# A minibinder for the major sperm protein of Panagrellus redivivus

An arginine on a loop of the target, the major sperm protein of Panagrellus redivivus, stood out in this site: it offered a binder charge pairing, hydrogen bonds and a long side chain to pack against. Elsewhere, a helix presented a hydrophobic face.

Target sequence: MTSPRGSLRRSFITSTEFSVERRSLVSSYGEAATRAILVERFETKFPTPKNARTSAPPSMTRESFMPLTFPLTGMIEIVPKSSLVFNAPYDDKQLGRLKIMNTSGRAIGFAIKATNTKRLTITPDHGILQPKDSITIAVGCEAFRVGKDVRPDLLIVEWVSVPDGPSPTFRRLWLRQGDGRRKNITVLYNH

Starting binder sequence: SEKEKEILTEIVVELMWRGYNMGIEFPFLKEEPQAETYEEFEKFIRRKVEENPNLLDNFIEFLYQ

Structure prediction before any mutation:
């Protein structure tokens, strides 16, 4: 009898034993106990920071439970400042450039979106810029038919401070968790 | 067993989402989710489970490391 009610079998699971029982957790313990076992282990491995023990209740939403710490988001400079211009004819792919400069003393994460993803390609469309570094973004304009009214498009440049802690890879979620900032660059199509 | 696998999947997705929001990396995943919402994250993880049937076990192993 591996699960009598008189004692907690979970408290005796060691690293050498868990490999035998892992894939049968639900069948062995049922859903509620399995959830409790895994949640307890998760919280042991990734404990709540000491100062997070204030009166706030545990988050029950599917949003962030424990926010990363984000330094104040520093400034960037973007060239061109307001408009990127493409010129006729549009019978072949064209390349434009957008330069992003991190003018602050802290690393930033950035992401760039276009309102017209069929026409515009962005390479790279996200990344991390170290303090005082810059990157040139290639903006591709695919060929398209002329003769229609060509409305402007937007490039949406977003950025946020890189959070304190372990993650070395940009995450778009940071733009929502931190003090995300935004600048629009208009894409104009001359005749 | 299929129901049990779905139950475990739900638990693992929820815990992985919590870890993802905390900045935790999952080395067994081998691809950055780039998810901005729970729904995008869940879709990503469920796709990875279909591609690698051992993913749930890999996460549990990760917890006990």
């Amino acid at each position: 009898m591996t699960s009598p009610r008189g004692s907690l079998r979970r408290s005796f699971i060691t690293s050498t034993e868990f490999s035998v029982e892992r894939r049968s957790l639900v069948s062995s313990y049922g859903e509620a106990a399995t959830r409790a076992i895994l949640v307890e282990r998760f919280e042991t491995k990734f404990p709540t920071p000491k100062n997070a023990r204030t009166s706030a209740p545990p988050s029950m939403t599917r949003e962030s439970f424990m926010p990363l710490t984000f330094p104040l988001t520093g400034m960037i400079e973007i060239v061109p400042k307001s408009s990127l211009v493409f010129n006729a004819p549009y019978d072949d792919k064209q390349l434009g450039r957008l330069k992003i400069m991190n003018t602050s003393g802290r690393a930033i994460g950035f992401a760039i979106k276009a309102t017209n993803t069929k026409r515009l390609t962005i390479t790279p469309d996200h990344g991390i810029l170290q303090p005082k570094d810059s990157i040139t973004i290639a903006v591709g304009c695919e060929a398209f038919r002329v003769g229609k009214d060509v409305r402007p498009d937007l490039l949406i440049v977003e950025w946020v401070s890189v959070p304190d802690g372990p993650s070395p890879t940009f995450r778009r979620l940071w733009l929502r968790q931190g003090d995300g900032r935004r600048k629009n660059i208009t894409v104009l199509y001359n005749h | 067993s299929e129901k049990e696998k779905e139950i475990l999947t739900e638990i693992v997705v929820e815990l992985m989402w919590r870890g993802y929001n905390m900045g935790i990396e999952f080395p067994f995943l081998k691809e950055e989710p780039q998810a901005e919402t729970y729904e995008e994250f869940e879709k990503f993880i469920r796709r990875k489970v279909e591609e690698n049937p051992n993913l749930l076990d890999n996460f549990i192993e990760f917890l006990y490391q």

That arginine was Arg171, and the helical face included target Leu38, Val39 and Phe42. The 65-residue binder laid its first helix along this face and reached Arg171 with the loop that followed. All structures and outcomes here came from a structural model, so they are plausible but untested predictions.

## Step 1: Glu4Ser, Glu36Tyr and Glu61Arg

Together, Glu4Ser, Glu36Tyr and Glu61Arg were predicted to be neutral. Binder Tyr36 traded a salt bridge with target Arg172 for packing on Arg176, perhaps an even exchange. Ser4 kept target Val26 but lost Ser27, and position 61 had no stable partner either way. The starting design was retained.

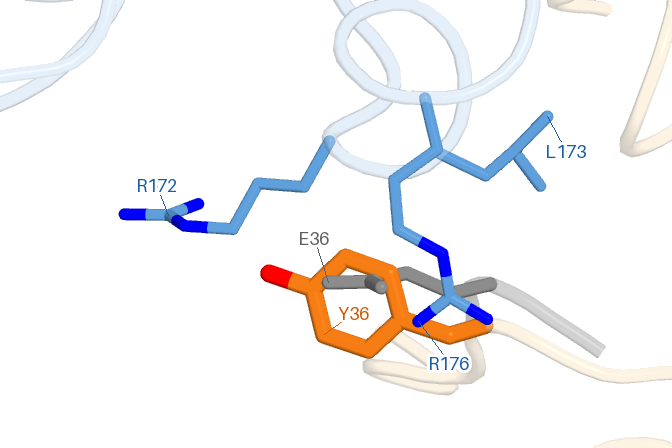
Glu36Tyr near target Arg172, Leu173 and Arg176, with the old side chain gray, the new one orange and the target blue. The close-ups each come from a single predicted structure, whose polar contacts are dashed; a bond that most other predictions lack is treated as absent in the text.

## Step 2: Phe59Tyr

Phe59Tyr left predicted binding unchanged and was not kept. Either ring, in the binder's third helix, only grazed target Phe42, so the added hydroxyl probably had little to offer.

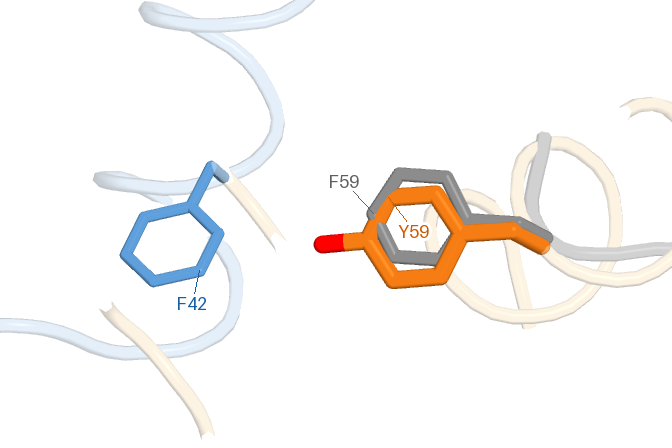
Phe59Tyr beside target Phe42.

## Step 3: Asn21Tyr

Asn21Tyr ranked better and became the best design so far. In the binder's first helix, asparagine had touched target Leu173 and hydrogen-bonded to Gln177. Tyrosine kept Leu173, packed against Glu63, Phe65 and Gln177, and formed a backbone hydrogen bond with Gln177. Its longer reach may have helped, as may a new salt bridge from binder Asp57 to target Arg23.

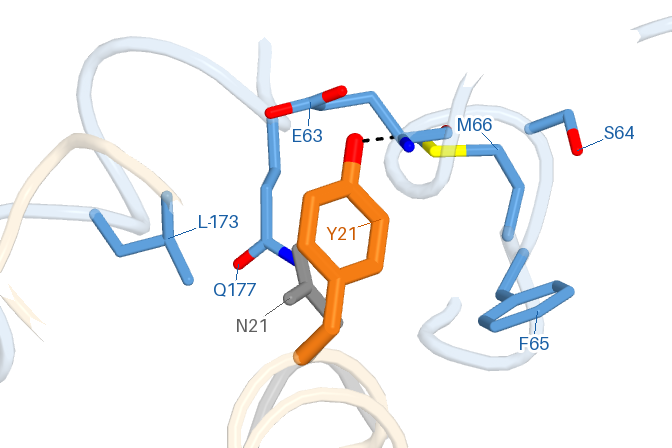
Asn21Tyr among target Glu63, Phe65, Leu173 and Gln177.

## Step 4: Glu25Asp, Glu61Asp and Phe62Leu

Glu25Asp, Glu61Asp and Phe62Leu ranked level with the best design so far and were dropped. Binder Asp25 left target Pro168 and Thr169 to pair with Arg171, and Asp61 paired with Arg22. Leu62 lost the ring's hold on target Lys45 and Phe46, so gains and losses may have cancelled.

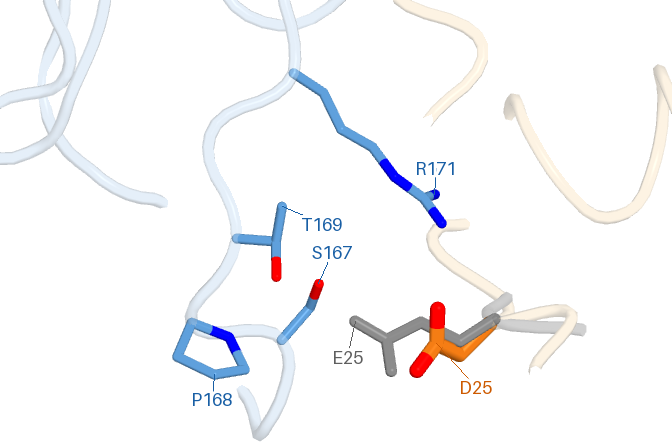
Glu25Asp near target Pro168, Thr169 and Arg171.

## Step 5: Tyr64Gln

Predicted affinity held steady with Tyr64Gln, which was set aside. Near the binder's C-terminus, tyrosine had rested on target Arg41, whereas glutamine merely brushed it. Binder Leu63 packed there instead, possibly compensating.

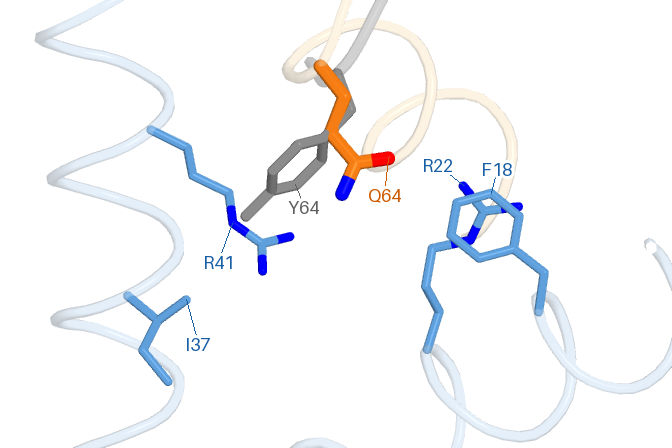
Tyr64Gln with target Phe18, Arg22, Ile37 and Arg41.

## Step 6: Tyr64Asn

Tyr64Asn was also predicted to be neutral and was not adopted. The shorter amide scarcely reached target Arg41, suggesting that the ring's packing had contributed little.

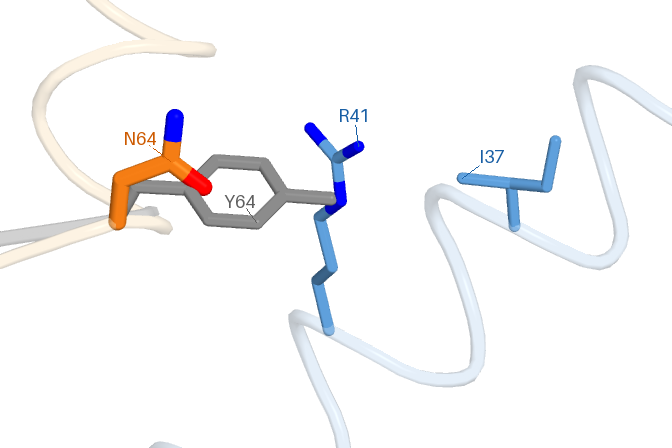
Tyr64Asn near target Ile37 and Arg41.

## Step 7: Leu8Ile

Leu8Ile made no difference to the ranking, so leucine stayed. In the binder's first helix, isoleucine settled on target Val26, which leucine had only skimmed along with Thr34 and Leu38. Either hydrophobic shape seemed adequate.

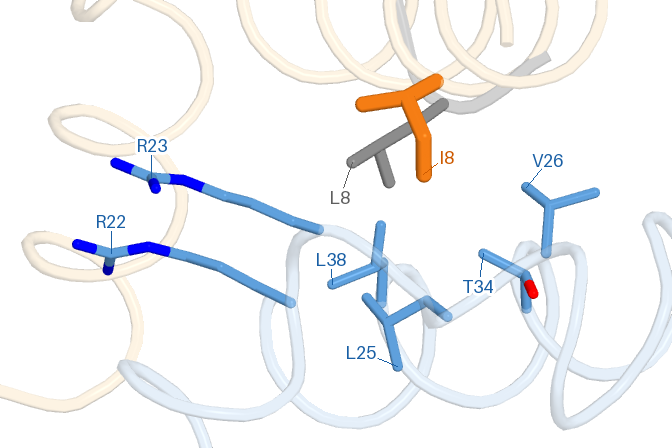
Leu8Ile near target Val26, Thr34 and Leu38.

## Step 8: Glu4Lys, Ile7Met and Leu15Met

Predicted binding was reduced by Glu4Lys, Ile7Met and Leu15Met, and they were rejected. Along the binder's first helix, Lys4 exchanged packing for hydrogen bonds to the target backbone at Ser27 and Tyr29. Met7 moved from target Val26 to Thr34, and Met15 from Val39 to Met60, while binder Ile11 lost target Leu38. Flexible methionines may have fitted less snugly than branched side chains, though no mutation was isolated.

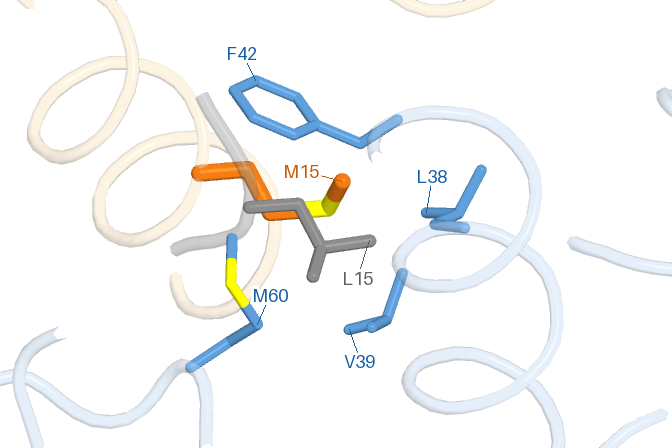
Leu15Met against target Leu38, Val39, Phe42 and Met60.

## Step 9: Tyr21Lys

Tyr21Lys ranked about the same, and tyrosine remained. The binder's lysine gave up packing on target Glu63, Phe65 and Gln177 but preserved the Leu173 contact and the backbone hydrogen bond with Gln177. The ring therefore seemed dispensable, and length may have been what both residues offered over asparagine.

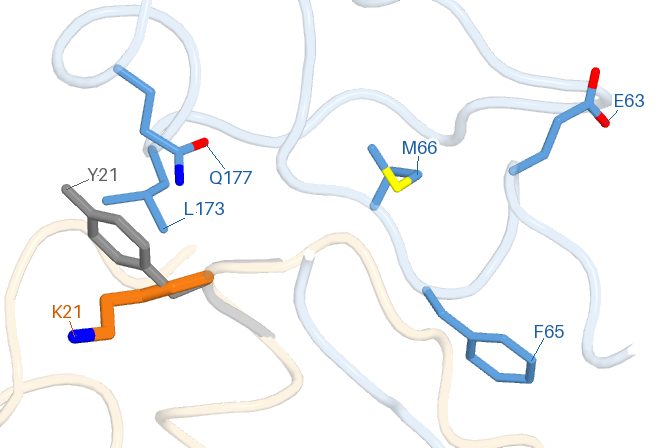
Tyr21Lys among target Glu63, Phe65, Leu173 and Gln177.

## Step 10: Gln34Lys

Gln34Lys was predicted to be deleterious and was discarded. From the binder's loop, glutamine had hydrogen-bonded to the target backbone at Phe170 and Arg172, while lysine found no lasting partner. An amide can both donate and accept hydrogen bonds; lysine only donates, and its charge probably suited this arginine-rich stretch poorly.

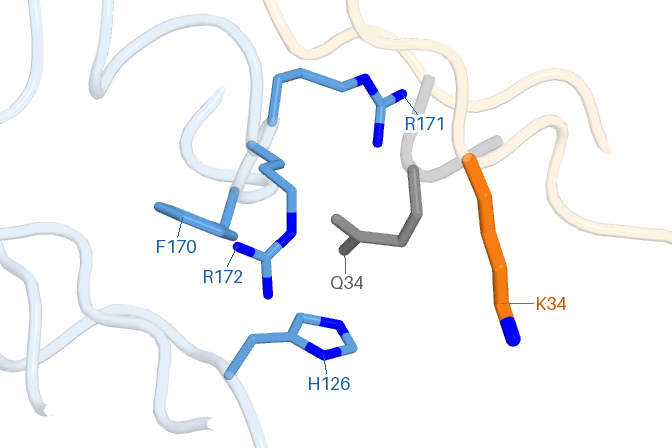
Gln34Lys near target Phe170, Arg171 and Arg172.

## Step 11: Gly23Phe

Gly23Phe ranked worse, so glycine stayed. The binder's loop had made only glancing contact here, and the new ring packed on target Arg171 and Arg172. However, binder Trp17, Arg18 and Tyr21 lost packing on target Leu173, Phe65 and Gln177, respectively. Bulk, or the loss of glycine's backbone freedom, may have disturbed the neighbouring helix.

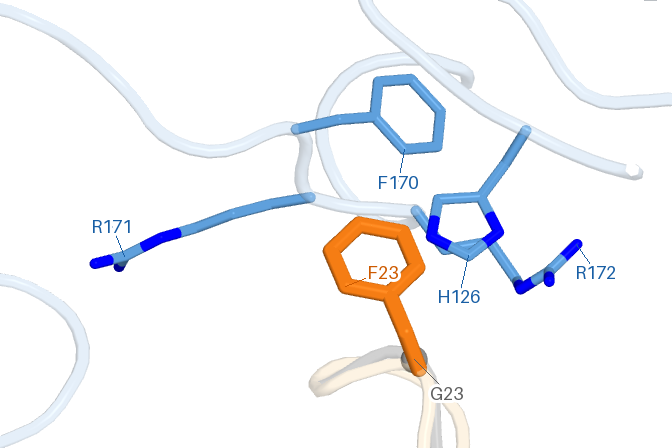
Gly23Phe near target Arg171 and Arg172, with the old binder laid onto the new pose.

## Step 12: Gly19Trp, Gly23Leu and Pro53Val

Predicted affinity decreased sharply with Gly19Trp, Gly23Leu and Pro53Val, and none was kept. Binder Trp19 pressed against target Phe42 and Phe46, Leu23 also reached Phe46, and Val53 lost proline's backbone hydrogen bond with target Arg23. The binder shifted, with its Met22 and Ile24 leaving those same phenylalanines. Crowding at the former glycines was a plausible cause, though blame could not be assigned singly.

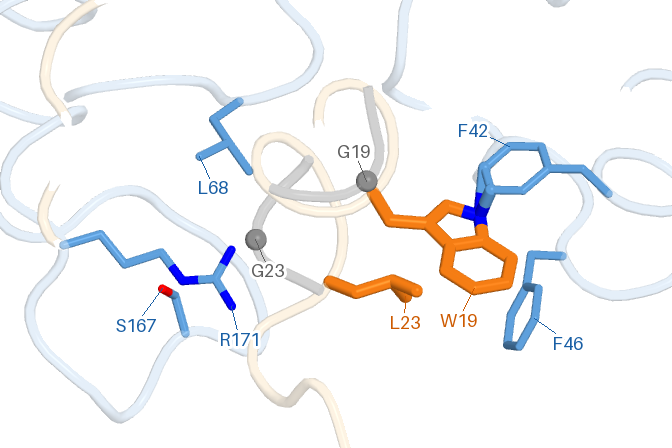
Gly23Leu and Gly19Trp near target Phe42, Phe46 and Arg171.

## Step 13: Leu8Ile, Asp57Asn and Phe62His

The combination of Leu8Ile, Asp57Asn and Phe62His was inferior by the score and was dropped. Binder Ile8 again met target Val26. Uncharged Asn57 lost the salt bridge to target Arg23, and His62 kept a backbone hydrogen bond with Lys45 but no longer packed on it or Phe46. Since Leu8Ile alone had been neutral, suspicion fell on the other two.

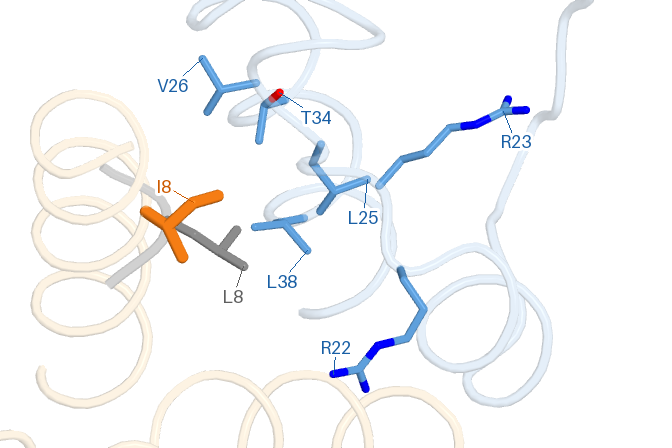
Leu8Ile near target Arg23, Val26 and Leu38.

## Step 14: Tyr64Ala

Tyr64Ala left predicted binding unchanged and was not carried forward. Alanine had no stable target contact, and binder Leu63 again took over packing on target Arg41. As with the amides, the tyrosine appeared expendable.

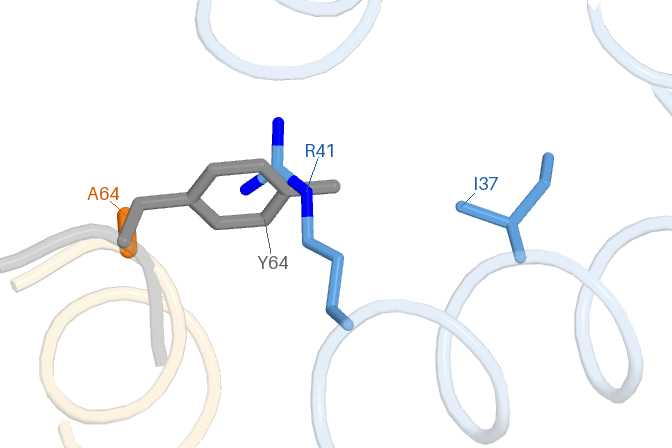
Tyr64Ala near target Ile37 and Arg41.

## Step 15: Tyr38Lys, Glu39Lys and Phe62Tyr

Tyr38Lys, Glu39Lys and Phe62Tyr were jointly predicted to be beneficial, giving a new best design so far. In the binder's second helix, position 38 lost its packing on target Arg62, and neither lysine held a target contact. Tyr62 preserved phenylalanine's contacts with target Lys45 and Phe46, while binder Tyr64 regained target Phe18. These contacts did not clearly explain the gain.

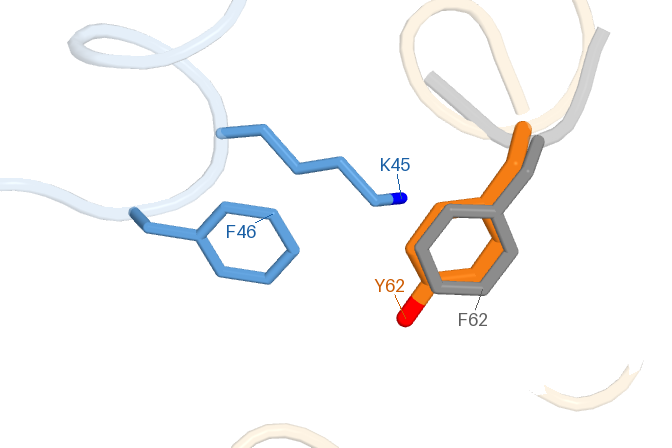
Phe62Tyr against target Lys45 and Phe46.

## Step 16: Glu4Phe, Glu36Lys and Tyr64Leu

Glu4Phe, Glu36Lys and Tyr64Leu ranked far worse and were rejected. Binder Phe4 kept only target Val26, and Leu64 added Ser15 to its contacts with Phe18 and Arg41. Lys36 lost the packing on target Arg172 and the salt bridge with Arg176, and the binder's pose moved. Because tyrosine had been tolerated at position 36, repulsion was a likelier explanation than the missing acid, although neither was tested alone.

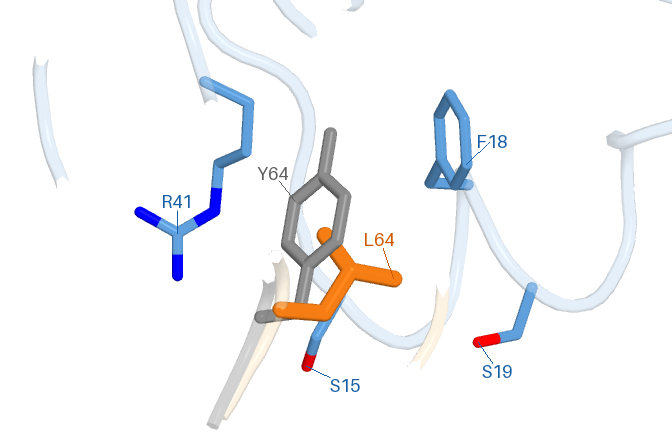
Tyr64Leu near target Ser15, Phe18 and Arg41, with the old binder laid onto the new pose.

## Step 17: Glu32Ser

Predicted binding was greatly reduced by Glu32Ser, so glutamate stayed. From the binder's loop, it had packed on target Thr169 and Arg171 and formed a salt bridge with the latter. Short, uncharged serine did neither, suggesting that this pairing was an anchor.

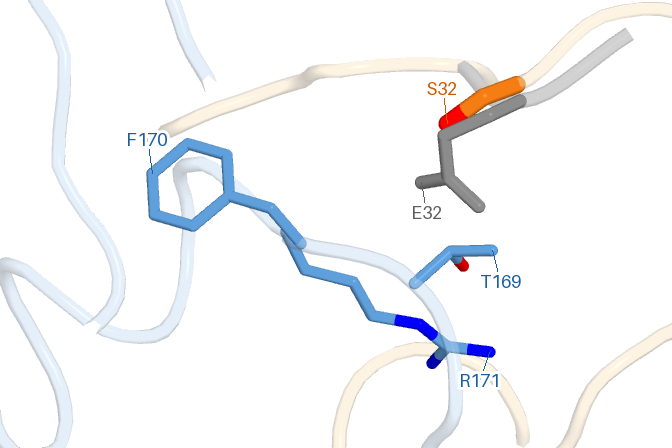
Glu32Ser near target Thr169, Phe170 and Arg171.

## The resulting design

The best design overall came from step 15 and carried Asn21Tyr, Tyr38Lys, Glu39Lys and Phe62Tyr. It ranked far better than the start, with a confidently predicted interface.

Final binder sequence: SEKEKEILTEIVVELMWRGYYMGIEFPFLKEEPQAETKKEFEKFIRRKVEENPNLLDNFIEYLYQ

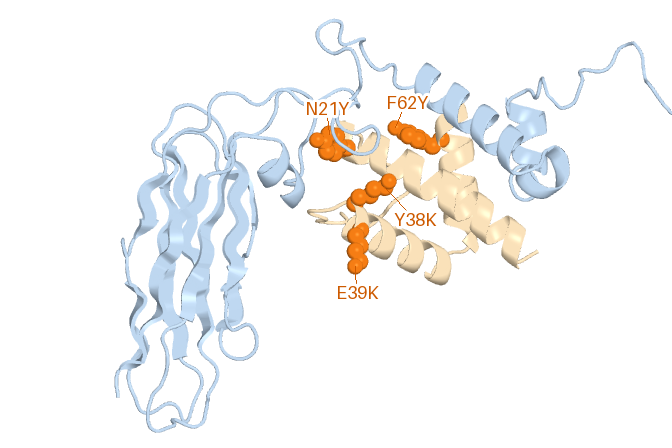
The final complex, with the target pale blue, the binder pale orange and the side chains that differ from the start as orange spheres.

## What this target wants from a binder

At the target's arginine-rich loop, the predictions favored glutamate at binder position 32 to pair with Arg171, and glutamine at 34 to bond with the neighbouring backbone. They also favored a long side chain, tyrosine or lysine, at 21 beside target Gln177.

Along the target's helical face, the preferred design kept branched hydrophobic residues at binder positions 7, 11 and 15. It placed an aromatic ring at 62 against target Lys45 and Phe46, and an acid at 57 beside Arg23, though this evidence came from combined mutations. Binder positions 8, 59 and 64 tolerated the single substitutions tried.

The predictions disfavored serine at binder position 32, lysine at 34 and bulk at 23. Less certainly, they argued against tryptophan at 19 and a positive charge at 36.